Scientist: The target is a DUF2282 domain-containing protein from Legionellales, possibly just one domain of it, and the binder is a nanobody. Where do they meet?

Target: MNKFTAVFAVLTLTVSASVSANPCMSIAQACMKEGYYKGGNTVGKGLIEDCVMPVVSKSKTLPNTAFSDSDLANCGAVLKNKMP

Starting nanobody: QVQLVESGGGSVQAGGSLRLSCAASGQISSFLEFGWFRQAPGKEREGVAALIISVGRAYYADSVKGRFTVSLDNAKNTVYLQMNSLKPEDTALYYCAAWRLGDDIYTRDTDFDYWGQGTQVTVSA

Predicted complex (target, then binder):
Amino acid sequence: MNKFTAVFAVLTLTVSASVSANPCMSIAQACMKEGYYKGGNTVGKGLIEDCVMPVVSKSKTLPNTAFSDSDLANCGAVLKNKMP
Amino acid sequence: QVQLVESGGGSVQAGGSLRLSCAASGQISSFLEFGWFRQAPGKEREGVAALIISVGRAYYADSVKGRFTVSLDNAKNTVYLQMNSLKPEDTALYYCAAWRLGDDIYTRDTDFDYWGQGTQVTVSA
Repeated sequence: MNKFTAVFAVLTLTVSASVSANPCMSIAQACMKEGYYKGGNTVGKGLIEDCVMPVVSKSKTLPNTAFSDSDLANCGAVLKNKMP
Repeated sequence: QVQLVESGGGSVQAGGSLRLSCAASGQISSFLEFGWFRQAPGKEREGVAALIISVGRAYYADSVKGRFTVSLDNAKNTVYLQMNSLKPEDTALYYCAAWRLGDDIYTRDTDFDYWGQGTQVTVSA
């Protein structure tokens, strides 16, 4: 009887991550759906200071959204680089 | 390259009305927001009204709510600010501003891609 030797080839599948154009844009657009806008800071509806920044710092959540921790961290890094 | 040109400013007595226009050159289909701002002498520039294109909603500062109305004429690429029941405290230089989806995230709520040169509104008692 011939012995069959099974050789298992391990296929390493490298998945290239899709590069998002700007990780803050989807957060900003979700904020705008909730009534936040540029120039709204005087009524507590500032797009950046009253929504995007709190969402990134996890002090605010938005309905019907699912942002990963990496999405929030990537946007947070962009904001820190634009701020002294 | 988008240019914004305000017009329609002037002098009126309290209780009067003015309509400001903000004509945009170039395509405005990718804009996210048009905003109206004002700056009185010795004061910070403040947001007055905004039109959020993506959700089709207008927002107003508390001091002008019920008196001012923002609207858009897509065919003319023009945003309007109708100002009714004007008060002396509405006296200011009025600016329109716009921003569109792009690579940059603006870190301040007063940072816009495009600003007009401003139009003066003066309301006398």

Colleague: The site combines helices, bearing target residues such as M25, M32, I48 and K82, with a loop containing Y37, K38 and G39. Numbering is sequential along each chain, with no antibody scheme. Every structure and binding effect here is computed, and none is measured.

Scientist: Each candidate is made from the baseline, the best design so far, and compared with it. What does F112→D do in the binder's CDR3?

Colleague: It ranks far worse. F112 lies against target K38, and with aspartate there is no reliable model of the complex. An acid beside a lysine sounds attractive, but the lysine's long hydrocarbon stem may need the ring's nonpolar surface.

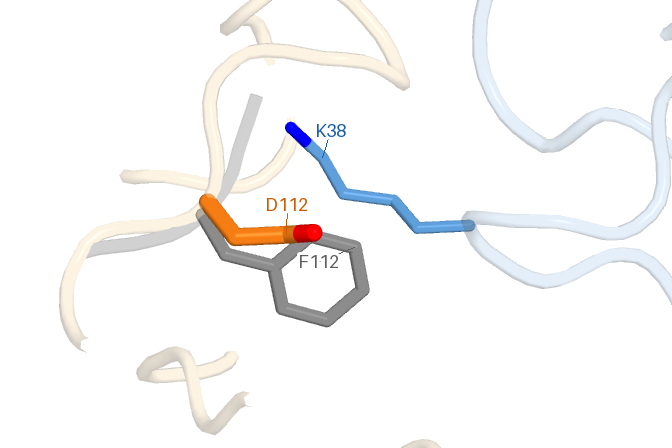
F112→D laid onto the baseline pose near target K38, with the old side chain gray, the new one orange and target residues blue. These views use one predicted model apiece and draw its polar contacts as dashes; a bond that most other predictions lack is treated as absent in the text.

Scientist: What about E33→S + G102→Q + D109→N?

Colleague: The predicted effect is strongly negative, and the binder's placement becomes uncertain. In the baseline, E33 in CDR1 hydrogen-bonds to the backbone of target K38. In CDR3, G102 grazes target M25, while D109 bonds to the target backbone at L47, I48 and E49. Losing either acid could matter, as could losing glycine's flexibility.

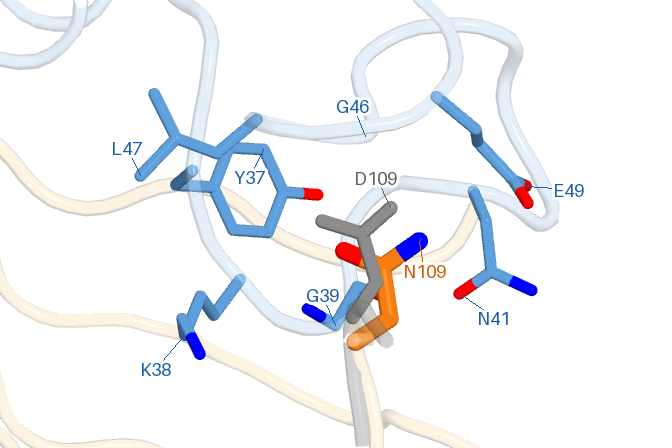
D109→N laid onto the baseline pose, near target G39, N41, G46, L47 and E49.

Scientist: And Y106→P, in CDR3?

Colleague: It ranks about the same, so it isn't kept. The tyrosine only brushes target K38 and I48. Proline rests against K38 and makes a backbone hydrogen bond to it, but these added contacts bring no predicted advantage.

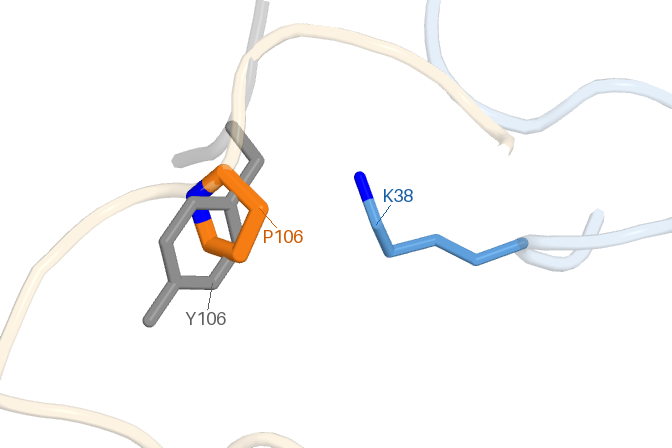
Y106→P beside target K38.

Scientist: How does A50→V fare in CDR2?

Colleague: It is a poorer predicted binder. Valine touches target Y37 as alanine does, but the pose shifts. Binder Y59 loses target G35, and binder T107 leaves target K82 and M83 for a hydrogen bond to K38. Branching so close to the backbone may fit awkwardly here.

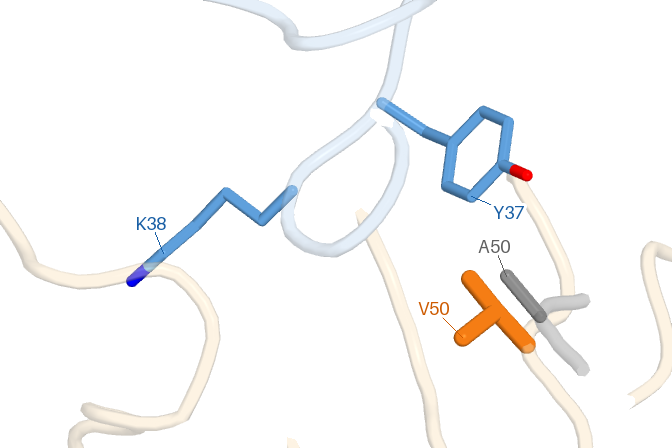
A50→V with target Y37 and K38.

Scientist: What happens with L101→W in CDR3?

Colleague: The predicted effect is neutral. Tryptophan keeps leucine's contact with target M25 and extends to Q29, while binder I52 loses target M32. The gain and loss may cancel, and leucine stays.

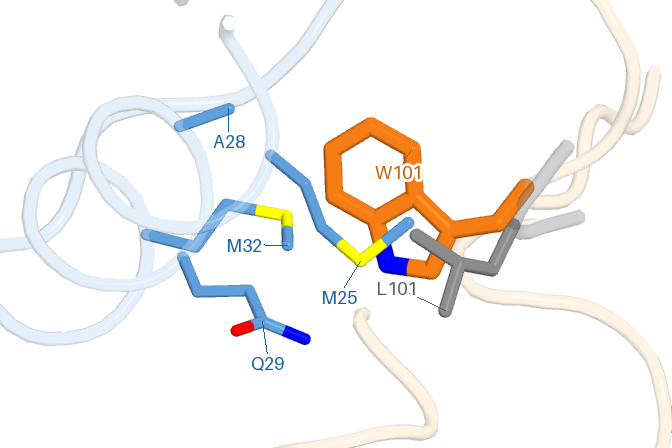
L101→W with target M25, A28, Q29 and M32.

Scientist: And D109→E?

Colleague: Affinity is expected to stay about the same. Glutamate retains the bonds to the target backbone at G39, L47, I48 and E49. Backbone NH groups are good partners for a carboxylate, which may explain why either acid suits this spot despite the like charge of target E49. The baseline keeps aspartate.

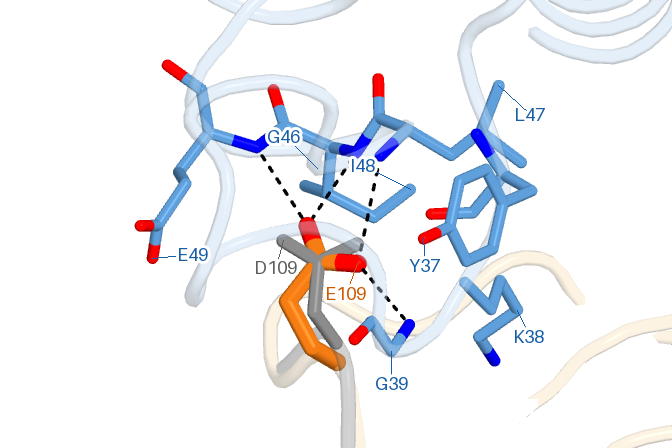
D109→E among target G39, G46, L47, I48 and E49.

Scientist: What does Y59→F do in CDR2?

Colleague: It ranks level with the baseline and isn't adopted. Both rings lie against target G35 and Y37, so the hydroxyl seems dispensable. Elsewhere, binder D109 trades its bonds to the target's L47 and I48 backbone for one to N41.

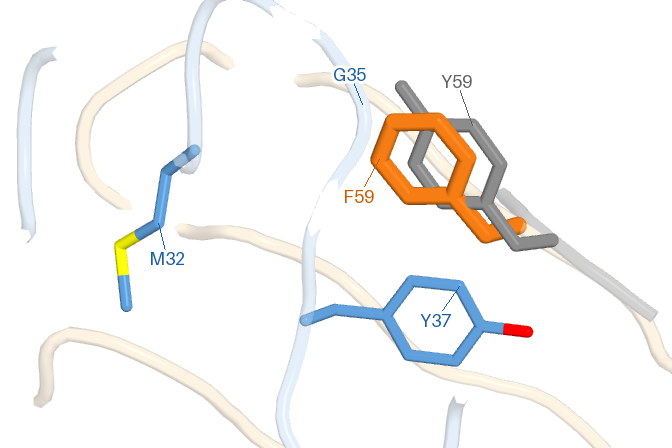
Y59→F near target M32, G35 and Y37.

Scientist: How about E33→S + L101→I + D111→S?

Colleague: That is expected to hurt badly, and no dependable pose emerges. In the baseline, L101 touches target M25, and both E33 and the backbone of D111, in CDR3, hydrogen-bond to target K38. Removing these acids near a lysine is a plausible cause. E33→S has now appeared in two poor candidates, though never alone.

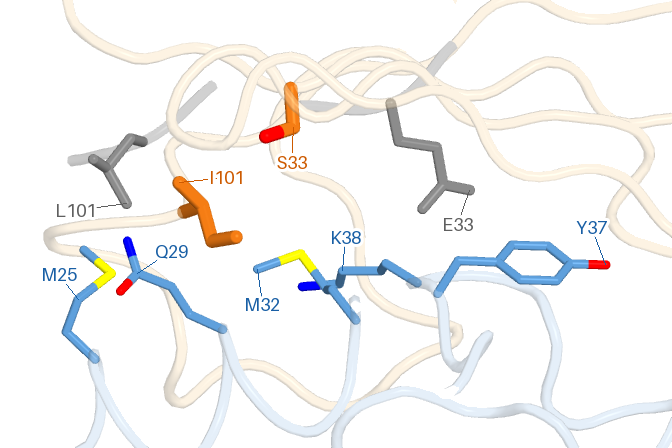
L101→I and E33→S with target M25, Q29, M32, Y37 and K38.

Scientist: And I105→T, in CDR3?

Colleague: It is expected neither to help nor to hurt. Isoleucine sits against target N22, C24, M25 and I48, whereas the smaller, polar threonine just skims K38. The contacts don't explain why giving up that patch costs so little. Isoleucine stays.

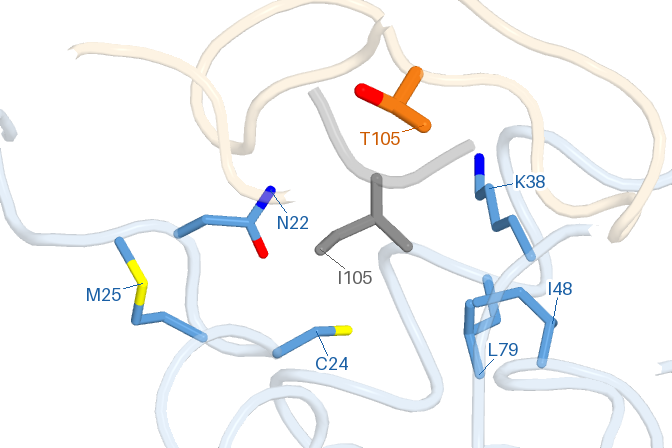
I105→T with target N22, C24, M25, K38, I48 and L79.

Scientist: What about T107→G, in the same loop?

Colleague: It is a better predicted binder and becomes the baseline. Threonine presses against target K82 and M83, while glycine has only glancing contact with them and I48. Meanwhile, binder W99 gains contact with target M25. Removing the branched side chain may let CDR3 settle more comfortably.

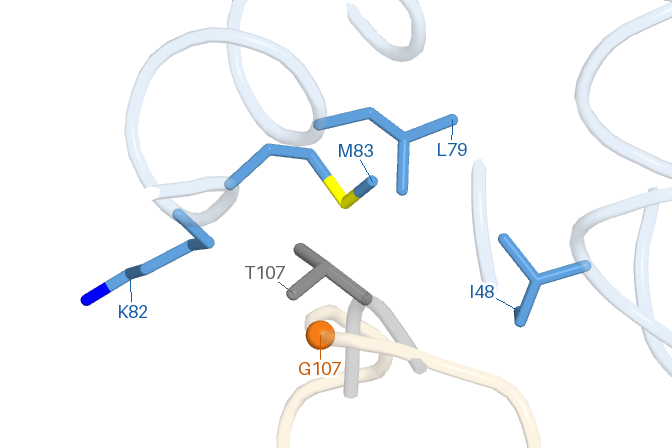
T107→G near target I48, L79, K82 and M83.

Scientist: With G107 in place, what does V55→Y do in CDR2?

Colleague: The ranking is essentially unchanged. Valine touches target K33, and tyrosine covers M32 as well. However, binder I52 loses target Y37, and binder R108 loses its backbone bond to target K38, which may offset the gain. The mutation isn't carried forward.

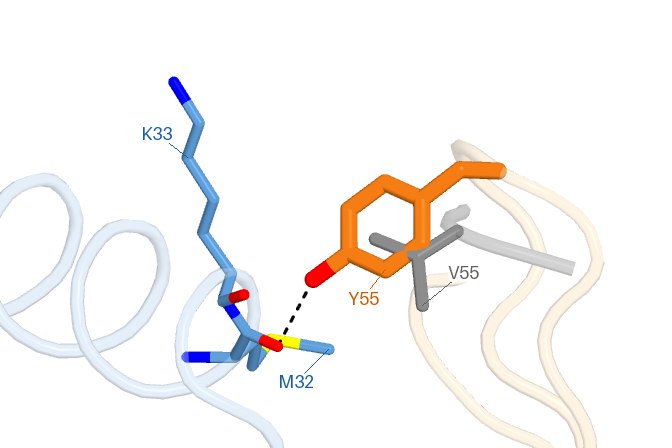
V55→Y beside target M32 and K33.

Scientist: And R57→G + G102→D + D109→L?

Colleague: This is expected to reduce affinity sharply, with no trustworthy pose. In the baseline, R57 in CDR2 has no lasting target contact and G102 only grazes target M25. Leucine cannot make D109's side-chain bonds to the target backbone, so it is the natural suspect, but the other mutations could contribute.

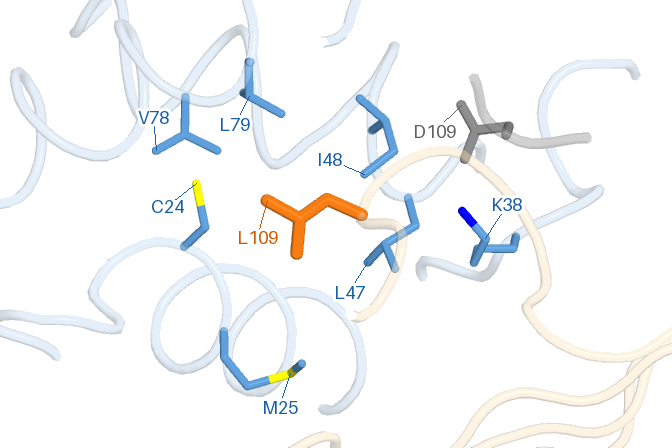
D109→L laid onto the baseline pose, with target residues including K38, L47 and I48.

Scientist: How does F112→T compare?

Colleague: It ranks far worse. The ring against target K38 is gone, and the complex can't be modelled with confidence. Since uncharged threonine fares as poorly as aspartate, the missing ring is a likelier cause than charge. It may also support CDR3's shape.

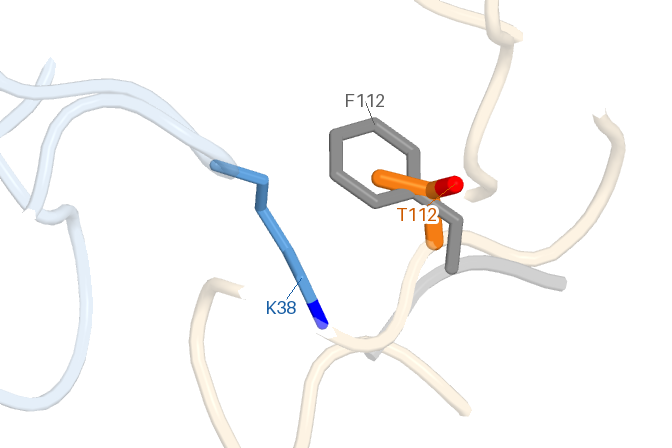
F112→T near target K38.

Scientist: What about A50→P + I52→L + Y59→M, all in CDR2?

Colleague: It is a much poorer predicted binder, without a convincing pose. All these baseline residues touch target Y37, with I52 also reaching M32 and Y59 reaching G35. Proline could distort the binder's strand, and methionine lacks a flat ring, but their effects can't be separated.

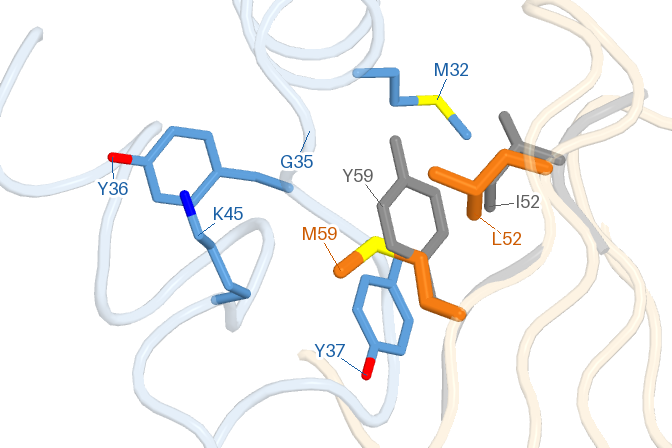
I52→L and Y59→M laid onto the baseline pose, near target M32, G35, Y36 and Y37.

Scientist: And D111→N?

Colleague: The predicted effect is negative. Its backbone bond to target K38 survives, but binder R108 loses its own, and binder W99 loses target M25. Asparagine is nearly the same shape as aspartate, so the charge may matter, perhaps by holding CDR3 in position or attracting K38 from a distance.

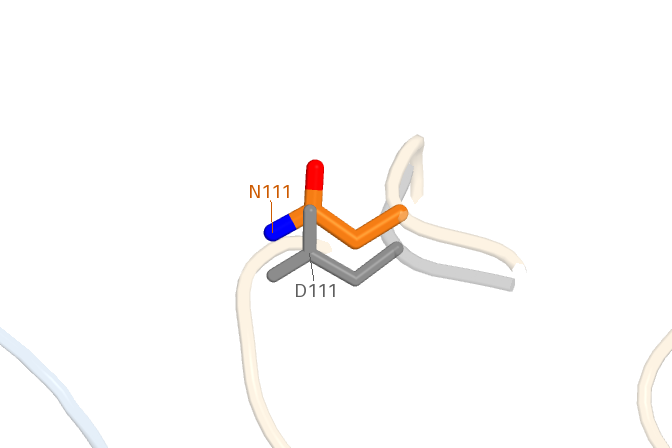
D111→N, with no target residue close enough to be drawn.

Scientist: What comes of A50→I + Y59→T + G102→L?

Colleague: It ranks far below the baseline, and its pose is unresolved. A50 and Y59 normally meet target Y37, and G102 lies just beside target M25. Isoleucine branches near the backbone as valine does, threonine removes a ring, and leucine restricts the loop more than glycine. Any of these could be responsible.

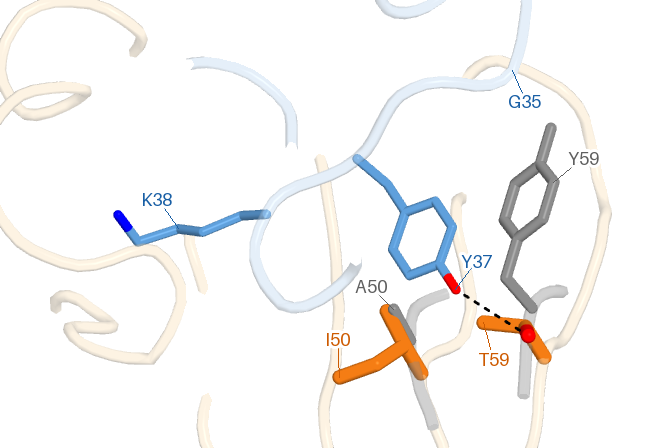
Y59→T and A50→I with target G35, Y37 and K38.

Scientist: How about L32→Y + L101→Y + G107→A?

Colleague: The predicted effect is negligible, so the baseline stands. In CDR1, L32 brushes target M25, Q29 and M32, and its replacement settles against M25, which binder position 101 stops touching. Alanine at 107 makes firmer contact with target M83 than glycine does. One residue may simply take over M25 from another.

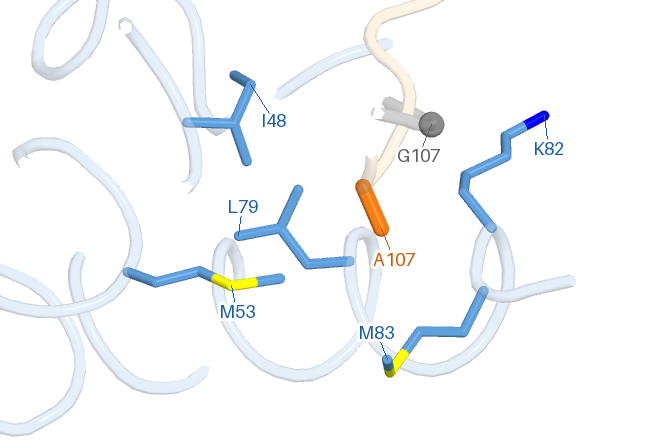
G107→A with target I48, M53, L79, K82 and M83.

Scientist: And L32→W + G107→E + F112→D?

Colleague: That is expected to hurt greatly, and no credible pose results. Larger side chains replace L32 and G107, which touch the target only lightly, and F112's ring leaves target K38. F112→D alone is very damaging in the starting design, so this says little about the other mutations.

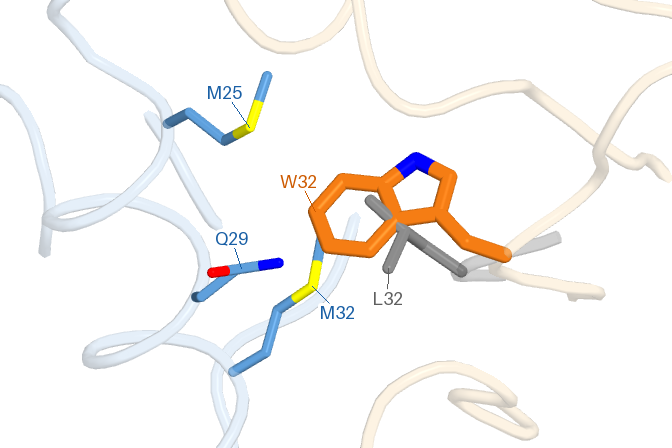
L32→W near target M25, Q29 and M32.

Scientist: What does A50→Y + V55→L + Y106→L give?

Colleague: It ranks far better and becomes the baseline. Alanine at 50 touches only target Y37, whereas tyrosine spans Y37, K38 and G39. Position 55 moves from target K33 to M32. At 106, tyrosine's faint contacts with target K38, L79 and K82 give way to leucine nestling against C24, I48, V52 and L79.

Some contacts go, including binder F37 with target G39, I52 with target Y37 and W99 with target M25. Filling the nonpolar patch and covering more of the loop probably outweigh them, though no mutation can be credited individually. Position 50 evidently can take a large residue, so valine's trouble is more likely shape than size.

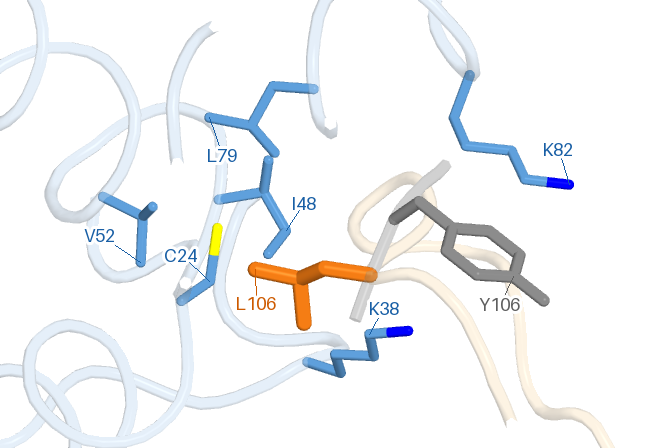
Y106→L among target C24, K38, I48, V52, L79 and K82.

Scientist: Which design is best overall?

Colleague: That one, carrying A50→Y + V55→L + Y106→L + T107→G. It is a far better predicted binder than the starting nanobody, although confidence in its modelled interface is only moderate.

Final nanobody: QVQLVESGGGSVQAGGSLRLSCAASGQISSFLEFGWFRQAPGKEREGVAYLIISLGRAYYADSVKGRFTVSLDNAKNTVYLQMNSLKPEDTALYYCAAWRLGDDILGRDTDFDYWGQGTQVTVSA

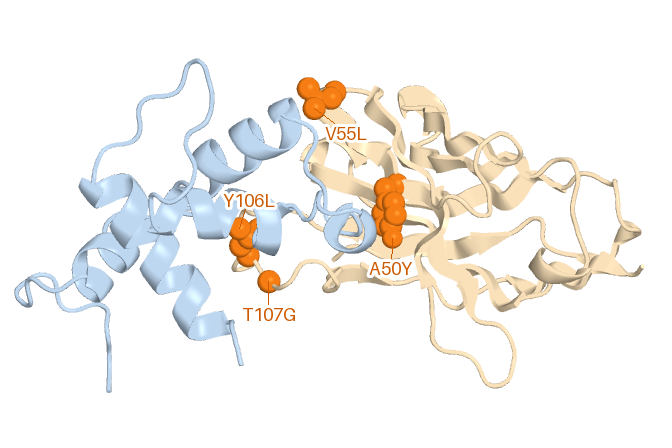
The final complex, with the target pale blue, the binder pale orange and side chains that differ from the start as orange spheres.

Scientist: So what does this target want from a binder?

Colleague: The predictions favor surrounding target K38 with the binder's E33, Y50, W99, D111 and F112. Single mutations give the clearest support for the ring at 112 and the acid at 111. They also favor an acid at 109, aspartate or glutamate, facing the target backbone from L47 to E49, though that acid is only ever removed alongside other mutations.

On the nonpolar surfaces, the best design puts binder L106 against target C24, I48, V52 and L79, and binder I52 and L55 against target M32. Rings at binder positions 50 and 59 cover target Y37, and glycine is favored over threonine at 107. Added bulk alone brings no predicted gain at 55 or 101, and 105 tolerates a smaller residue.

The predictions argue against small polar residues at 112, asparagine at 111 and valine at 50. Replacing binder E33 or G102, or removing the ring at 59, also calls for caution, since every candidate that does so ranks far worse, although each carries other mutations too.